# Mutating a minibinder against the lipoprotein LptE

The target is the LPS-assembly lipoprotein LptE from Pseudomonadota: MSWSKPMRTLGIVILACAATACGFQLQGRQPLSASFARVSLEADDVQSDFVQALRKALVASGSVVQARAATTTAVIEIGADEFGTRVLSVSGRNVPTEYELSYRVRYSVRIGDDVRVNDEELLLTRDISFDETQILAKEREQETLREALAQDLAAQVLRRLAAL

The starting design is an 87-residue minibinder: SEREKYIKRMTEKIKELIKKSKASEKDIKEIKDILKYLYRKGALNEFDAQVLYLLLEKGLEDKQPAEDALGVLERKGRREGYKFPNQ

Predicted starting complex, target first:
């Protein structure tokens, strides 16, 4: 006889928790318009961290990514895809102690003859410290940051496409 | 490509260092020249060039840092799509 009251209270809590969880799922996976149902990626380096991240993001958004463009296919052209570093700081012994990591991409988007994005450039940077006593750990950290920058750039492109 | 040729030369030089008990001044100069070339041609950024230089400098006295340098170079080469000997 008493189990019915606790079950109704538990049911209300479960429903409230489900309602709050829906908001987080929608932010990262908003569907693109039907114009992006089929997408072709044109890039010089199809194995770059950025192109791989962009392909995964497009697929996660429901697009079919095709190797070859058709007349009804949205085409994303990658004009630049460049990861680089530069020295920010040196020690009193002239040994680099800090680097800026940068990842720069340039892209265009068209559907048939309709150019929706024309040579838009994105640049993201992160700073990394360097420590001669931890060379391999810092090399791995740089690789992790490079991948994170590429993923962030792909996410920015996806947000741009969702607003078209 | 020219980059691929120089990466192959660097790989071969690192393997020589691993086998030697003692590096020569000629070995040091050749390593520096290859790293400068790869950096100038955009095959290595400043961070990667420093990592490889420091590992190879330690590799003149100890095999492990030279083996570590080979691993780093192989990873960077795969990112560029190069094939290495004995891959």
């Amino acid at each position: 006889m008493s189990w019915s009251k606790p079950m109704r209270t538990l049911g209300i809590v479960i429903l409230a928790c489900a309602a709050t969880a829906c908001g987080f799922q929608l932010q990262g996976r908003q569907p693109l318009s039907a114009s992006f149902a089929r997408v072709s990626l044109e890039a010089d380096d199809v194995q770059s961290d950025f192109v791989q991240a962009l392909r995964k993001a497009l697929v996660a958004s429901g697009s079919v990514v095709q190797a070859r463009a058709a007349t009804t296919t949205a085409v994303i052209e990658i004009g630049a895809d460049e990861f680089g570093t530069r020295v920010l700081s040196v020690s009193g012994r002239n040994v680099p102690t800090e680097y800026e990591l940068s990842y720069r991409v340039r892209y265009s988007v068209r559907i048939g003859d309709d150019v929706r994005v024309n040579d838009e450039e994105l640049l993201l940077t992160r700073d990394i410290s360097f420590d001669e006593t931890q060379i391999l750990a810092k090399e791995r950290e740089q690789e992790t940051l490079r991948e994170a920058l590429a993923q962030d750039l792909a996410a920015q492109v996806l947000r741009r496409l969702a607003a078209l | 490509s020219e980059r691929e040729k120089y990466i192959k030369r660097m790989t071969e030089k690192i393997k020589e260092l691993i086998k030697k008990s003692k590096a020569s001044e000629k070995d040091i100069k050749e390593i520096k020249d290859i790293l400068k070339y790869l950096y100038r041609k955009g095959a290595l950024n400043e961070f990667d060039a420093q990592v490889l230089y420091l590992l190879l400098e330690k590799g003149l006295e100890d095999k492990q840092p030279a083996e570590d340098a080979l691993g780093v170079l192989e990873r960077k080469g795969r990112r560029e799509g190069y094939k290495f000997p004995n891959q």

The site on LptE combines a strand around T85, a largely hydrophobic patch of P96, Y99, F130, I135 and L136, and a polar helical face bearing E139, Q142, E143 and R146. The binder's helix 3 lies across the strand and the patch, while its helix 4 offers basic side chains to the glutamates.

All structures and outcomes here are model predictions, not experimental measurements. Each round mutates the baseline, meaning the best binder so far. Mutated residues always belong to the binder, and the partners they touch belong to LptE.

## Round 1: F47M and K58R

What happens when F47, nestled against LptE's T85, Y99, I128, F130, K138, E139 and Q142, becomes methionine, and K58, touching I135, becomes arginine?

The design is predicted to bind better and becomes the baseline. M47 keeps all those partners except E139, R58 hydrogen-bonds to the E132 backbone, and binder N45 gains a hydrogen bond to Q142. These bonds may help, though neither mutation can be credited alone.

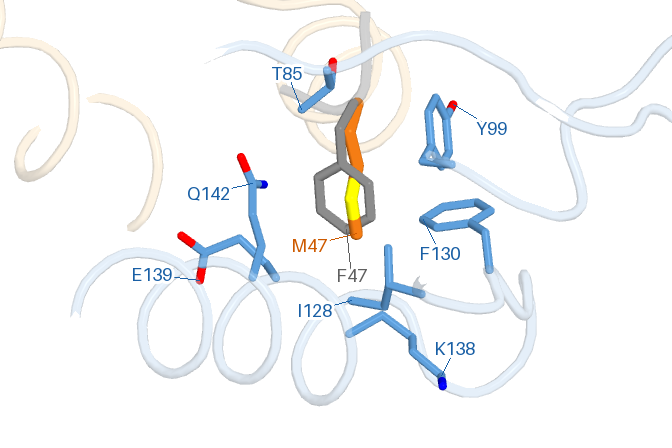
F47M near target Y99, F130 and Q142, with the old side chain gray, the new one orange and target residues blue. Each close-up shows one of several predicted models, with close polar atoms joined by dashes; some don't hold up in repeat predictions, and the text doesn't count them.

## Round 2: E46L, V72H and R75K

Binder E46 hydrogen-bonds to T85, V72 touches E139, and R75 forms a salt bridge with E139. How do leucine, histidine and lysine fare in their places?

They score far below the baseline. The binder cannot be placed reliably, so its new contacts are unknown. Lost hydrogen bonding at T85 or crowding near E139 could contribute.

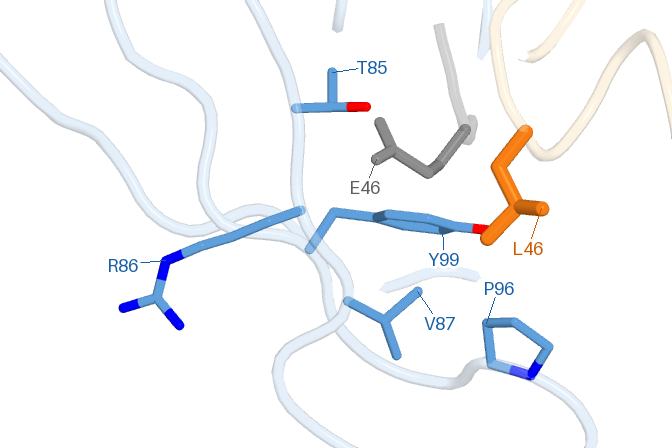
E46L laid onto the baseline pose, near target T85, V87 and Y99.

## Round 3: I31A and M47L

What if I31, with no steady target contact, becomes alanine, while M47, whose partners include Y99, I128 and F130, becomes leucine?

The predicted effect is negative. L47 keeps Y99, Q142 and the backbone hydrogen bond to T85, but loses I128, F130 and K138. The cost could come from that reduced contact in this setting, or from alanine supporting the binder's helix 2 less well.

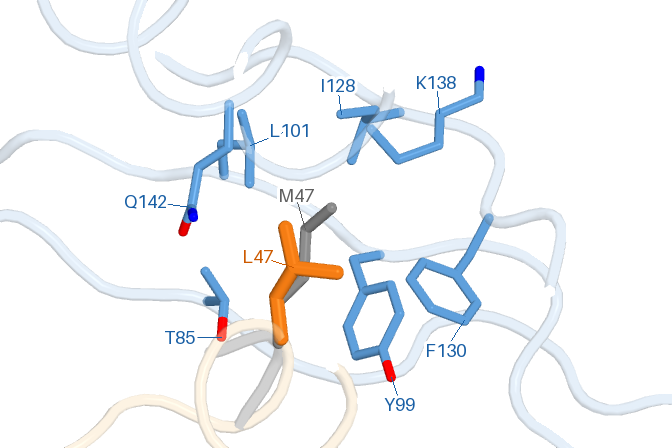
M47L among target Y99, I128, F130 and Q142.

## Round 4: N45Y, Q50M and R58Y

Binder N45 touches T85 and hydrogen-bonds to Q142, Q50 lies against F130, and R58 bonds to the E132 backbone. What follows from tyrosines at 45 and 58 and methionine at 50?

The variant is predicted to bind much worse and has no dependable placement. The bulky rings may be unable to reproduce the hydrogen bonds at either end of helix 3.

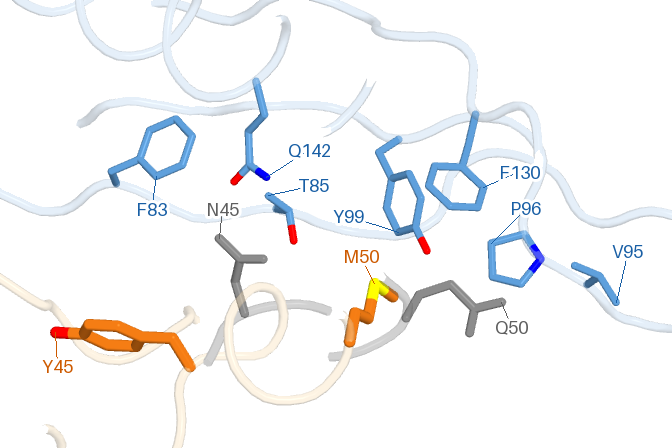
N45Y and Q50M laid onto the baseline pose, near target T85, Y99 and F130.

## Round 5: E46L, R79L and K83E

What comes of putting leucine at both E46, which bonds to T85, and R79, which pairs with E143 beside R146, while binder K83, with no steady partner, becomes glutamate?

The combination is predicted to be strongly deleterious, and the binder shifts. L46 meets P96 and Y99 and binder Q50 bonds to Y99, but L79 has no steady contact and M47 loses its backbone bond to T85. The new contacts apparently cannot replace the lost polar anchors.

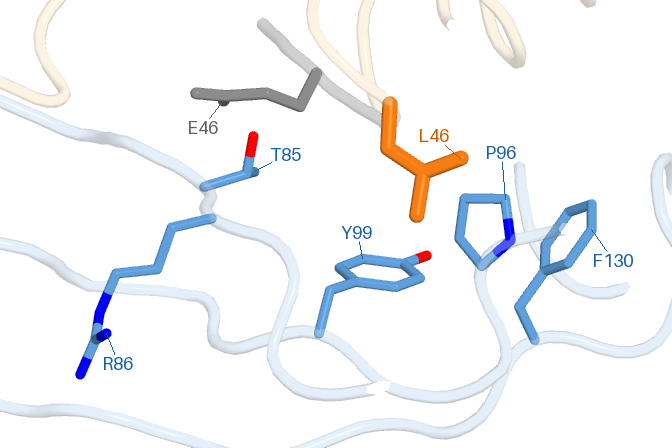
E46L beside target T85, P96 and Y99.

## Round 6: N45Q and R79E

Binder N45 bonds to Q142, and R79 bridges to E143 while sitting near the like-charged R146. What does lengthening the first and reversing the charge of the second do?

It is predicted to impair binding greatly. Q45 bonds instead to the backbone of target F83 and T85, and E79 pairs with R146 but lies near E143. Turning attraction to E143 into repulsion is a plausible cost, as is losing the Q142 bond.

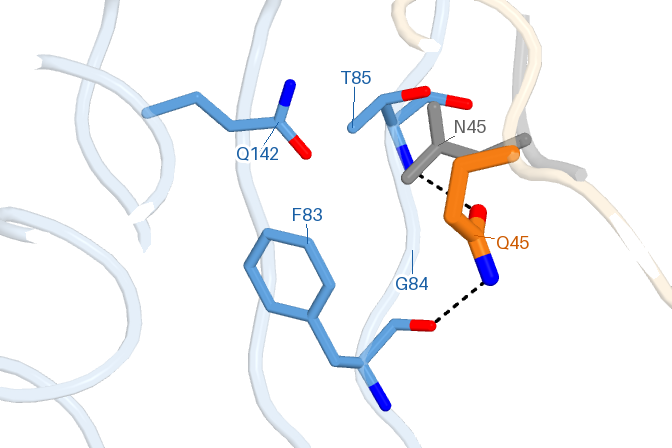
N45Q beside target F83, G84, T85 and Q142.

## Round 7: E30K, M47L and Q50H

Binder E30 has no steady partner, M47 reaches into the patch around Y99 and F130, and Q50 touches F130. How does the design respond to lysine, leucine and histidine there?

It scores above the baseline, and all three mutations carry forward. H50 lies against P96 and F130 and hydrogen-bonds to Y99, while L47 touches Y99, F130 and Q142. Binder R58 also gains contact with I135, and E80 a salt bridge with R146. Since M47L was part of a losing pair in round 3, H50 is a tempting explanation, but its effect is not isolated.

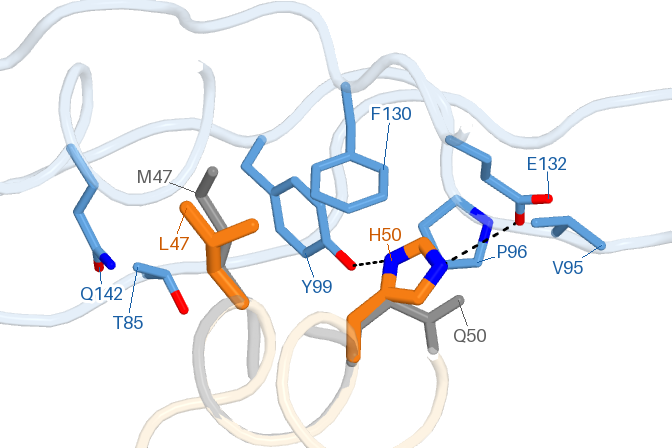
M47L and Q50H near target P96, Y99 and F130.

## Round 8: N45F, E46L and R58M

Binder N45, E46 and R58 hydrogen-bond to Q142, T85 and the E132 backbone, respectively. What if all three turn hydrophobic?

The result is predicted to bind worse. F45 lies along target F83, G84 and T85, L46 keeps its backbone bond and meets R86 and Y99, and M58 only grazes I135. The added nonpolar contact seems not to repay the lost side-chain hydrogen bonds.

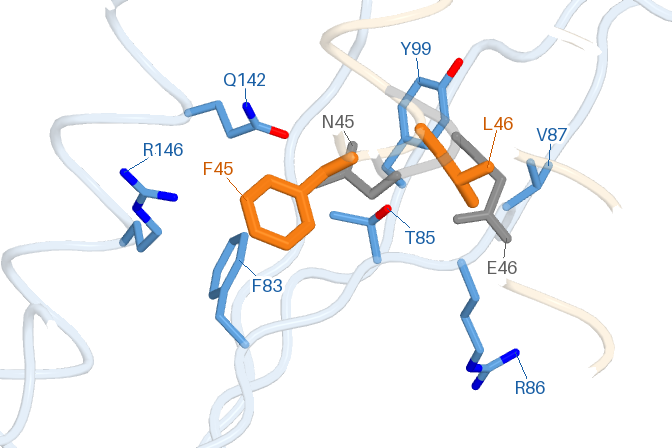
E46L and N45F near target F83, T85, R86 and Y99.

## Round 9: E46I and E80H

What happens with isoleucine in place of E46, the partner of T85, and histidine in place of E80, which pairs with R146 near target D45?

This pair scores below the baseline. I46 retains the backbone bond and touches T85, R86 and Y99, while H80 hardly reaches R146. Losing the side-chain bond to T85, the salt bridge or both may explain the drop.

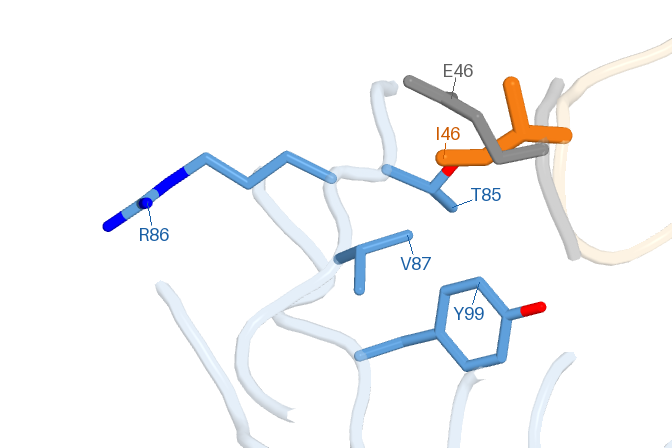
E46I beside target T85, R86 and Y99.

## Round 10: R3V and L47R

Binder R3 brushes T85, and L47 rests against Y99, F130 and Q142. What is the effect of valine at 3 and arginine at 47?

The predicted effect is strongly negative, and no reliable binding arrangement emerges. A likely reason is the cost of burying a charge in a largely nonpolar patch, although R3V may contribute.

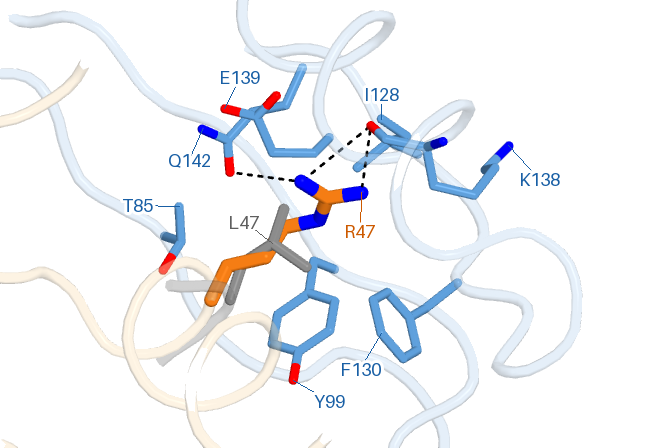
L47R among target Y99, I128, F130 and K138.

## Round 11: D48I and R58E

What if D48, which hydrogen-bonds to Q142, becomes isoleucine, and R58, which touches I135 and bonds to the E132 backbone, becomes glutamate?

Predicted binding is far worse, with the binder's position left uncertain. Isoleucine cannot make aspartate's hydrogen bond, and glutamate would bring a negative charge toward E132, so either could be responsible.

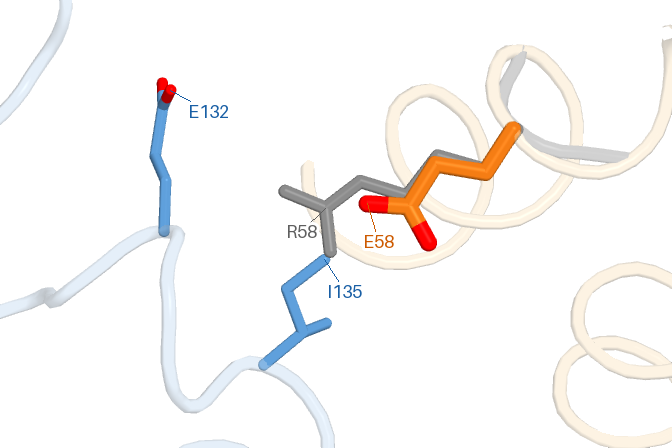
R58E laid onto the baseline pose, near target E132 and I135.

## Round 12: Y6E, L47F and R58K

Binder Y6 has no steady partner, L47 touches Y99, F130 and Q142, and R58 meets E132 and I135. How does glutamate at 6 fare alongside the starting residues at 47 and 58?

The change is predicted to be about neutral, so the baseline stays. F47 adds T85, I128, K138 and E139, while K58 keeps I135 without the E132 bond. Gains and losses may cancel, or both positions may simply tolerate these similar side chains.

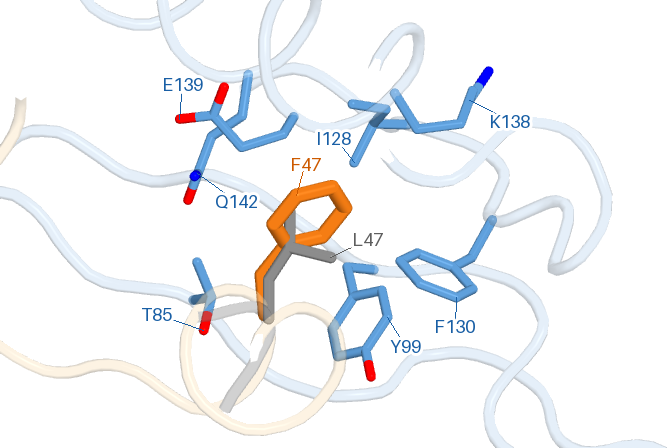
L47F among target Y99, I128, F130 and Q142.

## Round 13: N45D, L55D and R58Y

What follows when aspartate replaces both N45, bonded to Q142, and L55, resting on I135 and L136, while tyrosine replaces R58 beside E132 and I135?

The variant scores far below the baseline and yields no trustworthy complex. A carboxylate facing I135 and L136 is probably costly, though the other mutations also alter hydrogen-bonding residues.

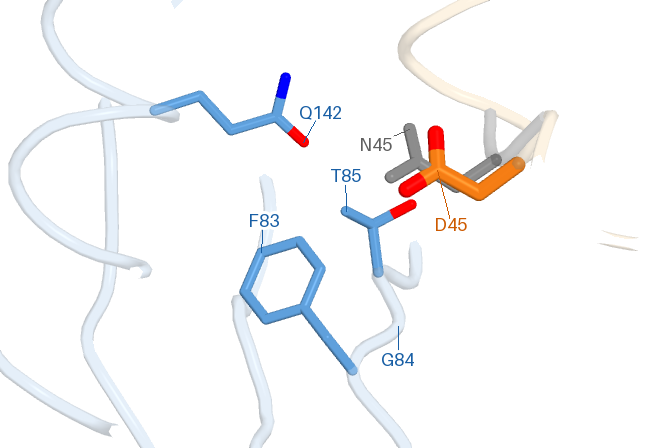
Binder N45D laid onto the baseline pose, near target T85 and Q142.

## Round 14: L47V and R75Y

Binder L47 touches Y99, F130 and Q142, and R75 pairs with E139 near R140. What do valine and tyrosine do in their places?

They are predicted to impair binding. V47 no longer reaches F130, and Y75 touches E143 with no salt bridge to E139. Valine may be too short for the patch, and the acidic face may favor a positive partner.

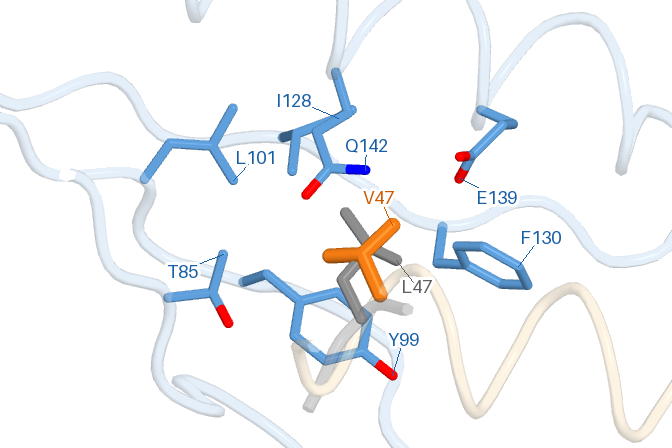
L47V near target Y99, F130 and Q142.

## Round 15: L54F and V72T

What if L54, set against F130, E132 and I135, grows to phenylalanine, and V72, touching E139, becomes threonine?

The pair is predicted to be highly deleterious. T72 still touches E139, but F54 and binder V51 both lose F130, and R58 loses I135. The larger ring may pry helix 3 away from the patch, although a cost from threonine cannot be excluded.

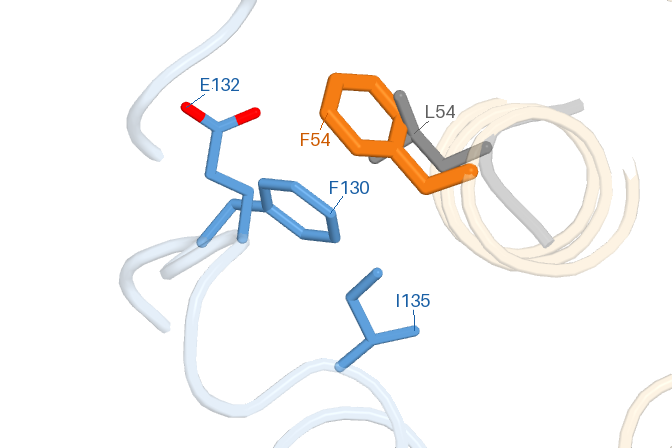
L54F beside target F130, E132 and I135.

## Round 16: L55F and E80R

Binder L55 covers I135 and L136, and E80 pairs with R146. How do phenylalanine at 55 and arginine at 80 compare?

They score below the baseline. F55 keeps both partners, R80 has no steady contact, and binder D68 loses L136. Although binder R75 gains a salt bridge to E143, the lost R146 pairing or crowding near L136 may outweigh it.

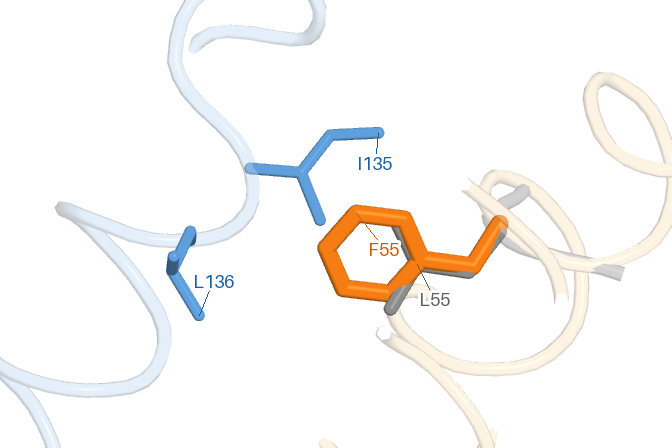
L55F beside target I135 and L136.

## Round 17: H50K and D68V

What happens when H50, which touches P96 and F130 and bonds to Y99, becomes lysine, and D68, next to L136, becomes valine?

The design is predicted to bind much worse, and its placement is too uncertain to show new contacts. A flexible, charged lysine may substitute poorly for a ring among these nonpolar neighbors, but the two mutations cannot be separated.

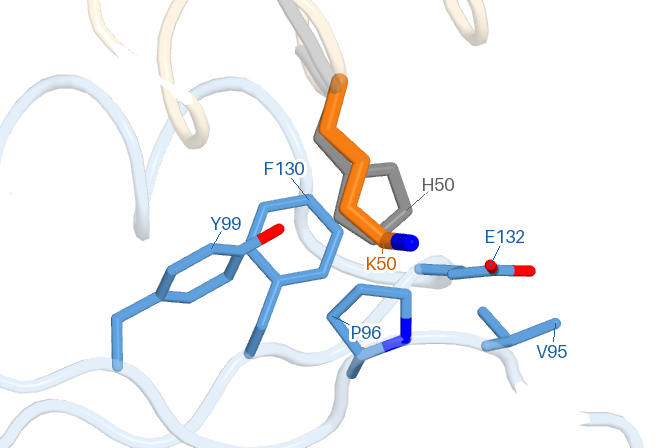
H50K laid onto the baseline pose, near target P96, Y99 and F130.

## Round 18: L47K, L55S and D68N

Binder L47 meets Y99, F130 and Q142, L55 meets I135 and L136, and D68 touches L136. What comes of lysine, serine and asparagine at these positions?

The predicted effect is sharply negative, with no well-defined complex. Replacing two leucines with a charged and a small polar side chain probably strips away much of the hydrophobic contact.

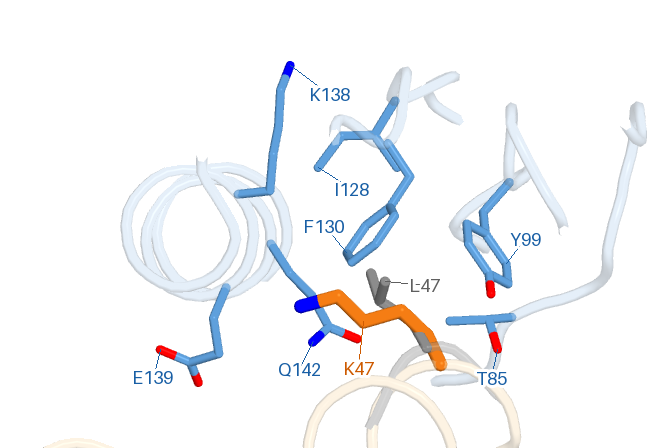
L47K laid onto the baseline pose, near target Y99, F130 and K138.

## The final design: E30K, F47L, Q50H and K58R

The best design overall comes from round 7 and is predicted to bind far better than the start, with a confidently modelled interface.

Its sequence is: SEREKYIKRMTEKIKELIKKSKASEKDIKKIKDILKYLYRKGALNELDAHVLYLLLERGLEDKQPAEDALGVLERKGRREGYKFPNQ

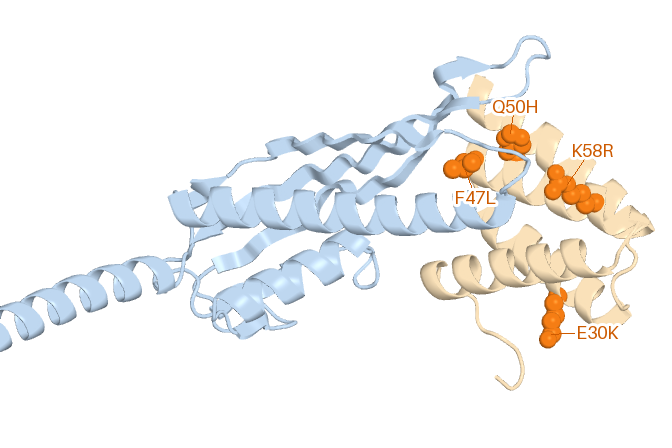
The whole final complex, with LptE pale blue, the binder pale orange and side chains that differ from the start as orange spheres.

## What does LptE want from a binder?

The predictions favor a hydrophobic face on binder helix 3, with L47, V51, L54 and L55 covering target Y99, F130, I135 and L136. Leucine, methionine and phenylalanine all appear workable at 47. At 50, histidine offers both a ring against the patch and a hydrogen bond to Y99.

Around that core, the favored designs keep polar side chains: binder N45 and D48 for Q142, E46 for T85, and arginine or lysine at 58 beside I135. On helix 4, basic R75, K76 and R79 match target E139 and E143, while acidic E80 matches R146.

The predictions disfavor a positive charge or a short valine at 47, polar residues at 55, phenylalanine at 54 or 55, lysine at 50, hydrophobic replacements for the hydrogen-bonding rim, and loss of the helix 4 salt bridges. Because every round changes several residues, these preferences are inferences from combinations.